Scientist: The target is a DUF7674 domain-containing protein from Chryseobacterium: MNHTEAVAEIIKVIPETKEEFQESYKTKSPYMVINVFTRQIKKLIRDNDQKILLKSIRKMNQLYNKGDQALKNAIENIFIYSLDSFTFSSEPAYKKMIFDKMSLSLQNNYLHQVYKSGI

The starting minibinder is: MTLKEILEELEKLYRKGIKTSDDFDKLNDLVFRGIFIFREEDKDFEVSKKIFRVAIKIFKKFDPGNKAVKKVAQDALKEVEEVENS

A model of the two together, with the target as the first chain:
């Protein structure tokens, strides 16, 4: 799955992104595609929209599992990298709910990044 | 949004600092928007070089960890310089 196919998958979960992805620079890079998706997930967290949030985390798991290396790198470097900064003010149980919904592969990547940066 | 406007926003980010996740989103968006405009719309070499130099300074000062988007900005600067000299 490349980043163009990922755009279609994101729109299925968050239809509002269809309009945003009409800006051509936002679809030219796996990094920008994942930046858009990550920004929308931040909004769902701020709005406490748990139903769409959990669907979005499941979709991120699928993108990571089925994605090509460029898409996997974008998920690691944009979504996983920024995860602490956008859950910082969330209740601990809410943070745990988000983390627990992530696939084992995403959880392991997050823990590996924290281990490298925290030591 | 023009290349000059992108540069102004990056300079504001550098002065303000990266404080929130929204600041990182804005930095990433400005870098990729600058790349797109340079490639597709406006070959302003001087403004484009300043854009990516300021972005690299922001990454160096505020985010010494994950360097993937910093590398994107470094490669963009090289691209601008290469096109300018071709």
């Amino acid at each position: 799955m490349n980043h163009t196919e990922a755009v279609a998958e994101i729109i299925k979960v968050i239809p509002e992104t269809k309009e945003e992805f009409q800006e051509s620079y936002k679809t030219k890079s796996p990094y920008m595609v994942i930046n858009v998706f990550t920004r929308q997930i931040k909004k769902l967290i701020r709005d406490n929209d748990q139903k769409i949030l959990l669907k979005s985390i499941r979709k991120m798991n699928q993108l990571y599992n089925k994605g090509d290396q460029a898409l996997k790198n974008a998920i690691e470097n944009i979504f996983i990298y920024s995860l602490d900064s956008f859950t910082f003010s969330s209740e601990p149980a809410y943070k745990k709910m988000i983390f627990d919904k992530m696939s084992l592969s995403l959880q392991n990547n997050y823990l590996h990044q924290v281990y490298k940066s925290g030591i | 949004m023009t290349l000059k406007e992108i540069l102004e926003e990056l300079e504001k980010l550098y002065r303000k600092g990266i404080k929130t996740s929204d600041d990182f989103d804005k930095l990433n968006d400005l870098v990729f928007r600058g790349i797109f405009i340079f490639r597709e719309e406006d070959k302003d070499f001087e403004v484009s070089k300043k854009i990516f130099r300021v972005a690299i300074k922001i990454f160096k000062k505020f985010d010494p960890g994950n360097k993937a988007v910093k590398k994107v900005a470094q490669d963009a600067l090289k691209e601008v310089e290469e096109v300018e000299n071709s």

Colleague: Every structure and binding effect here is a computed prediction, and none is measured.

Scientist: Does swapping the binder's aspartate 22 to glutamate weaken binding?

Colleague: Yes, predicted binding is weaker, so Asp22 stays. From helix 2 it forms a salt bridge with target Arg46, while the variant has no reliable placement. Glutamate keeps the charge, so its extra length may be the problem.

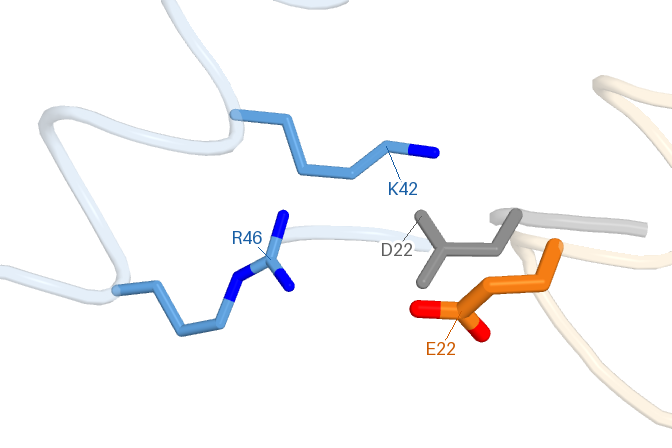
Aspartate 22 to glutamate, with the old side chain gray, the new one orange, and target Lys42 and Arg46 blue. The close-ups each come from a single predicted structure, whose polar contacts are dashed; some don't hold up in repeat predictions, and the text doesn't count them.

Scientist: Is lysine 26 to aspartate an upgrade?

Colleague: Yes, a large predicted upgrade, and this becomes the parent for the next step. Neither residue holds a steady target contact from this helix 2 position, though binder Phe24 now rests against target Tyr81. The contacts don't explain so large a gain. Perhaps negative charge better suits the target's Arg39, Lys42 and Arg46 at a distance.

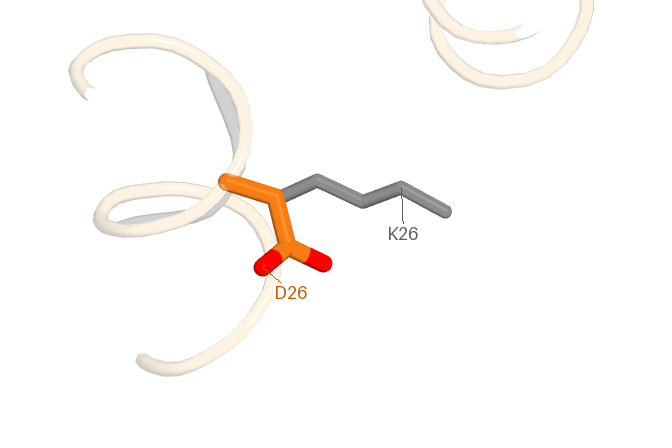
Lysine 26 to aspartate, with no target residue near enough to draw.

Scientist: Briefly, what do aspartate 25 to leucine and aspartate 29 to phenylalanine do together?

Colleague: They impair predicted binding, and neither helix 2 swap is kept. Leu25 trades a salt bridge to target Lys42 for packing against target Asn35, Thr38 and Arg39, plus a backbone hydrogen bond with Asn35. Phe29 still meets target Tyr25 and Met32 but loses the hydrogen bond to Tyr25.

Binder Asp22 switches from target Arg46 to Arg39 and Lys42, while binder Ser21 and Asn28 lose hydrogen bonds to target Lys42 and Asn35, respectively. The lost polar contacts may outweigh the gains, but neither swap can be blamed alone.

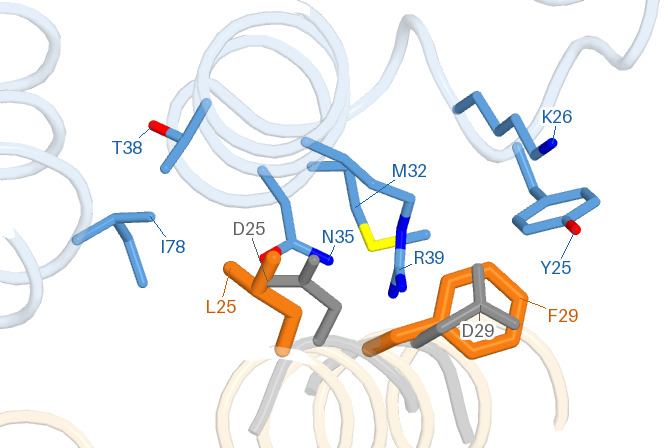
Aspartate 25 to leucine and aspartate 29 to phenylalanine, with target residues including Tyr25, Met32, Asn35 and Arg39.

Scientist: Would you expect arginine 33 to serine to help engage the target?

Colleague: No, it is expected to hinder engagement severely. Arg33, on helix 2, lies against target Tyr25 and hydrogen bonds to it. Serine is probably too short to do likewise, and the variant's bound position is uncertain.

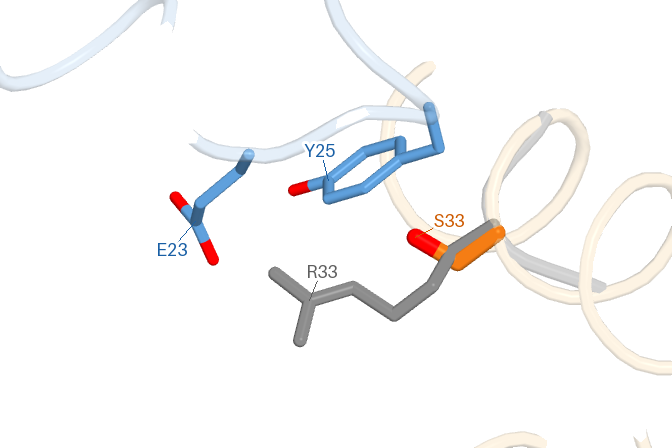
Arginine 33 to serine, overlaid on the parent's pose beside target Glu23 and Tyr25.

Scientist: Does arginine 33 to leucine make a weaker binder?

Colleague: Yes, far weaker in the prediction, with no dependable bound arrangement. Leucine offers a nonpolar surface, but its side chain cannot hydrogen bond to target Tyr25.

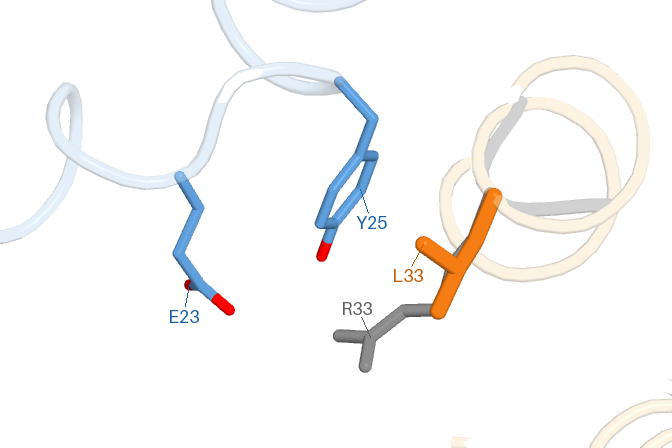
Arginine 33 to leucine, overlaid on the parent's pose beside target Glu23 and Tyr25.

Scientist: Is arginine 33 to isoleucine an upgrade over the parent?

Colleague: No, it's a large predicted downgrade, again without a clear placement. A small polar residue and two hydrophobic ones all fall short, suggesting this position needs arginine's combination of reach and a charged, hydrogen-bonding tip. Arg33 stays.

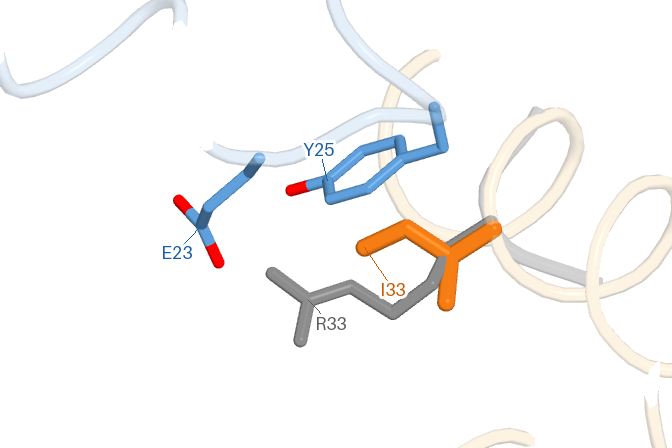
Arginine 33 to isoleucine, overlaid on the parent's pose beside target Glu23 and Tyr25.

Scientist: Briefly, phenylalanine 32 to valine and binding?

Colleague: It sharply impairs predicted binding, so Phe32 stays. Its ring extends from helix 2 onto target Ser29, Tyr31 and Met32. The variant cannot be placed with confidence, plausibly because valine is too small to cover that patch.

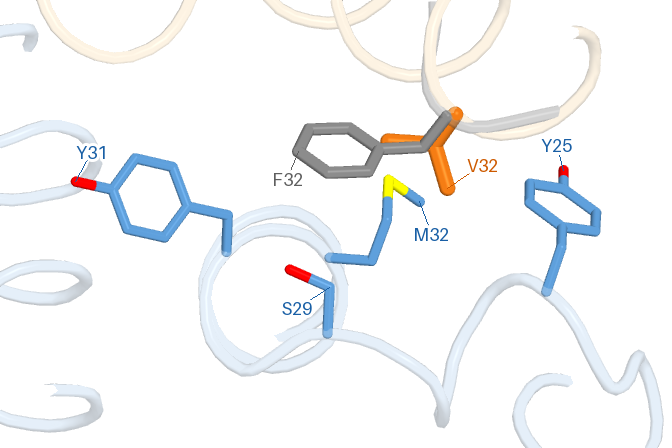
Phenylalanine 32 to valine, overlaid on the parent's pose with target Tyr25, Ser29, Tyr31 and Met32.

Scientist: Would you expect valine 69 to serine to help?

Colleague: No, it is predicted to hinder binding, and the parent stands. Val69, on helix 4, sits against target Tyr31, whereas Ser69 only grazes target Ile78. Binder Ser21 and Phe24 lose their packing against target Phe86 and Tyr81, and binder Asn28 loses its hydrogen bond to target Asn35. Nonpolar bulk here may help seat the wider interface.

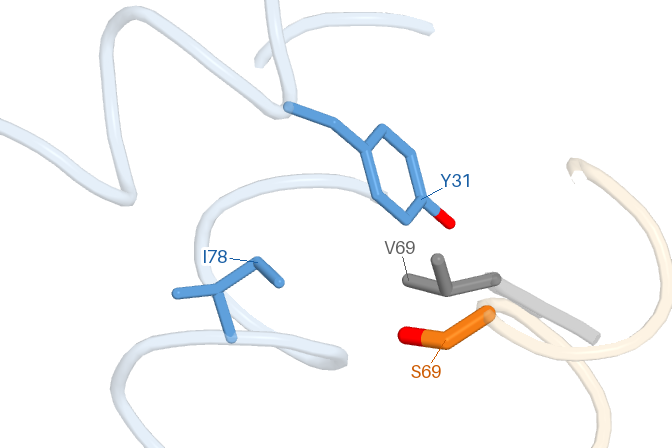
Valine 69 to serine, with target Tyr31 and Ile78.

Scientist: Does pairing phenylalanine 24 to methionine with asparagine 66 to isoleucine weaken binding?

Colleague: Yes, modelled binding is far weaker, and both are dropped. Phe24, on helix 2, contacts target Tyr81 and Ser82. Asn66, in a loop, leans on that same tyrosine and makes a backbone hydrogen bond with it. The variant has no trustworthy pose. Disturbing two partners of target Tyr81 may be costly, but their effects can't be separated.

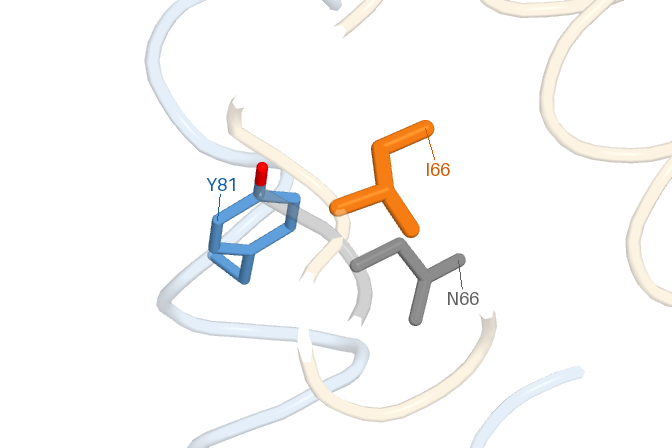
Asparagine 66 to isoleucine, with target Tyr81.

Scientist: Is phenylalanine 36 to tyrosine, together with valine 69 to leucine, an upgrade?

Colleague: Yes, a predicted upgrade, and both enter the parent. Tyr36, on helix 2, keeps the ring's contacts with target Ser24, Tyr25 and Lys28. Leu69 reaches target Ile78 as well as Tyr31. Binder Arg33 gains a salt bridge to target Glu23, while binder Ala68 leaves target Tyr31. Leucine may fill the space better, though neither swap earns the credit alone.

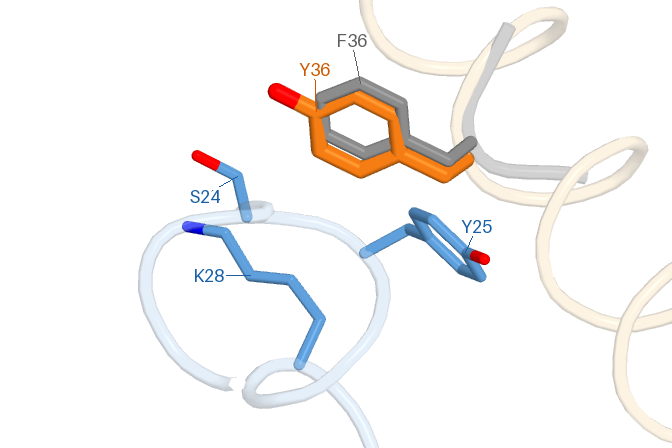
Phenylalanine 36 to tyrosine, with target Ser24, Tyr25 and Lys28.

Scientist: Briefly, how does serine 21 to glutamate affect binding?

Colleague: It greatly impairs computed binding, so Ser21 stays. This helix 2 serine nestles against target Lys42 and Phe86, with both backbone and side-chain hydrogen bonds to the lysine. Glutamate might seem a natural partner for lysine, yet no convincing complex emerges. The site is probably too tight for it.

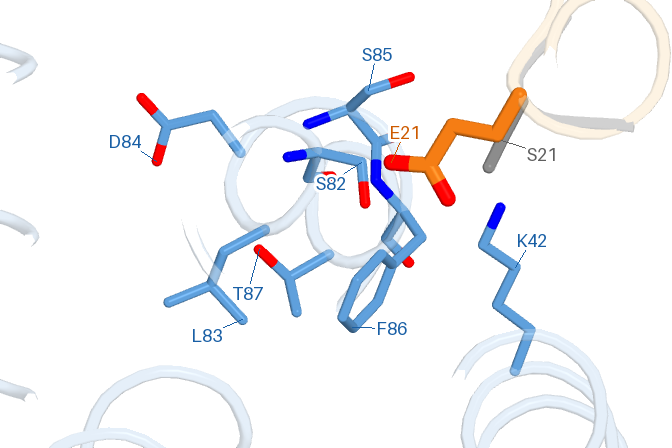
Serine 21 to glutamate, overlaid on the parent's pose with target Lys42 and Ser82 through Thr87.

Scientist: Would you expect tyrosine 36 to tryptophan to help engagement?

Colleague: No, it is expected to hinder it, and Tyr36 remains. Trp36 meets the same target residues, Ser24, Tyr25 and Lys28, and binder Phe24 adds contact with target Ile78. The contacts don't explain the decline, though the bigger ring finds no new partner.

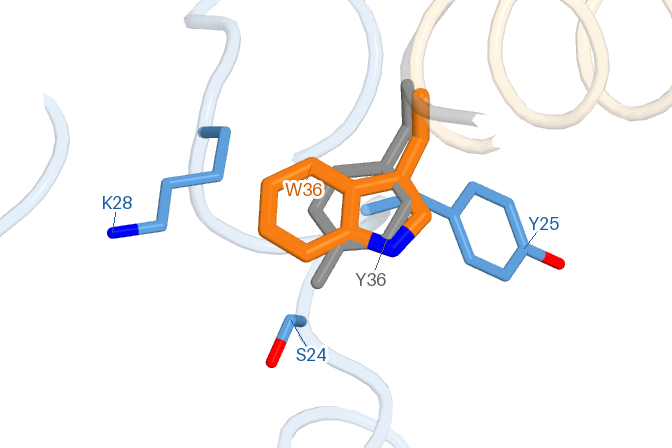
Tyrosine 36 to tryptophan, with target Ser24, Tyr25 and Lys28.

Scientist: Does aspartate 63 to leucine make a weaker binder?

Colleague: No, a far stronger one by prediction, and it becomes the parent. This loop position gives up its hydrogen bond to target Tyr81 but still lies against it, and binder Asn66 loses its backbone hydrogen bond there too. Meanwhile, binder Ile18 and Ser21 gain packing against target Phe86 and Phe88, respectively, and binder Asp22 forms a salt bridge with target Lys42. The aromatic patch seems to prefer a nonpolar neighbour to a charge that is costly to shield from water.

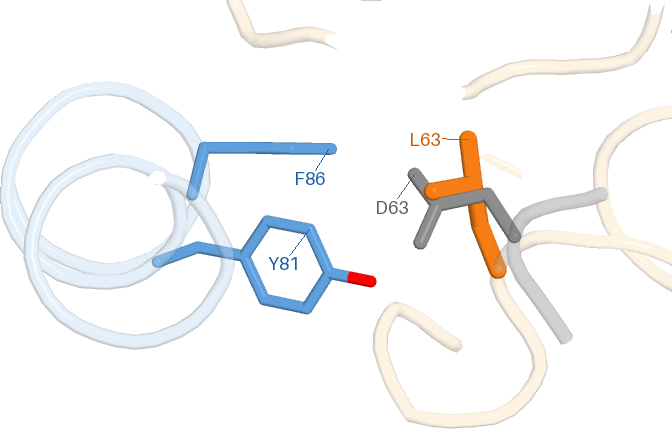
Aspartate 63 to leucine, with target Tyr81 and Phe86.

Scientist: Is glycine 65 to phenylalanine an upgrade?

Colleague: No, this step is predicted to be a sideways move, and it isn't kept. Gly65, in a loop, just brushes target Tyr81, while Phe65 reaches target Ser117. A small polar partner probably offers the ring little.

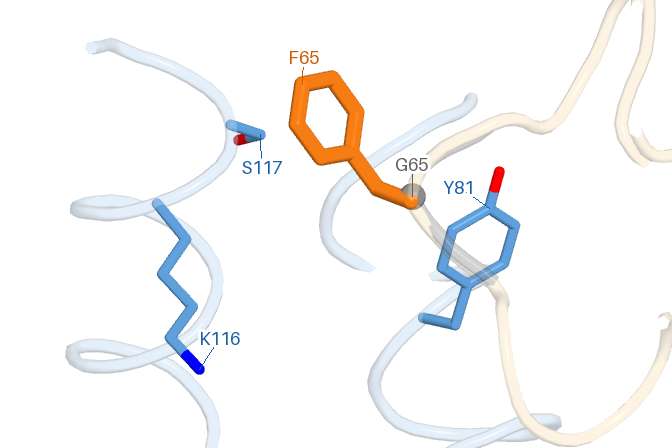
Glycine 65 to phenylalanine, with target Tyr81, Lys116 and Ser117.

Scientist: Briefly, asparagine 66 to glutamine and binding?

Colleague: Essentially no predicted effect, so Asn66 stays. Both amides hydrogen bond to the backbone of target Asn77 and rest on target Tyr81. The loop apparently accommodates the extra length.

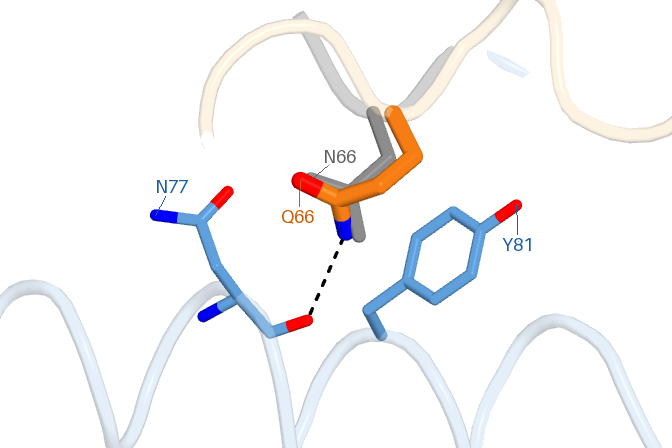
Asparagine 66 to glutamine, with target Asn77 and Tyr81.

Scientist: Would you expect lysine 19 to tryptophan to help?

Colleague: No, modelled engagement is about the same, and Lys19 stays. At this loop position, tryptophan turns a glancing touch on target Phe86 into packing, and binder Phe24, Asp25 and Leu63 gain contacts. However, binder Ile18 leaves target Phe86, and target Lys42 loses a hydrogen bond from binder Ser21 and its salt bridge with binder Asp22. The gains and losses may cancel.

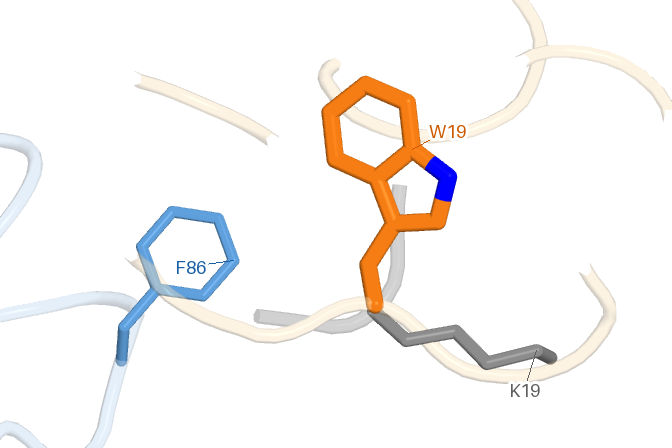
Lysine 19 to tryptophan, with target Phe86.

Scientist: Which design is best overall?

Colleague: The one carrying lysine 26 to aspartate, phenylalanine 36 to tyrosine, aspartate 63 to leucine and valine 69 to leucine. It is predicted to bind far better than the start, with a confidently modelled interface.

Its sequence is: MTLKEILEELEKLYRKGIKTSDDFDDLNDLVFRGIYIFREEDKDFEVSKKIFRVAIKIFKKFLPGNKALKKVAQDALKEVEEVENS

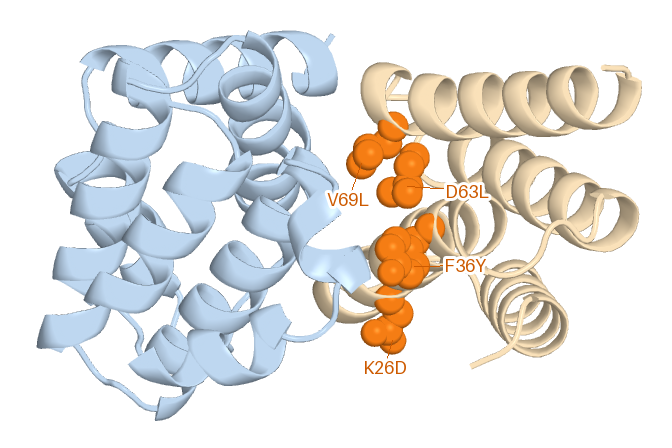
The whole final complex, with the target pale blue, the binder pale orange and side chains that differ from the start as orange spheres.

Scientist: What does this target want from a binder?

Colleague: The predictions favor an interface carried mainly by helix 2. One end offers a small Ser21 and acidic Asp22 and Asp25 to target Lys42, with aspartate preferred over lysine at binder position 26. Binder Phe24 covers target Ile78, Tyr81 and Phe86. Further along, binder Asp29, Arg33 and Tyr36 surround target Tyr25, while binder Phe32 spreads over target Tyr31 and Met32.

Beyond that helix, they favor nonpolar side chains, with binder Leu63 against target Tyr81 and binder Leu69 against target Tyr31 and Ile78. Either amide serves at binder position 66.

In the binder, they disfavor glutamate at 21 or 22, hydrophobic replacements at 25 and 29 together, smaller residues at 32 or 33, tryptophan at 36, serine at 69, and methionine at 24 paired with isoleucine at 66. Extra aromatic rings at 19 or 65 bring no clear predicted gain.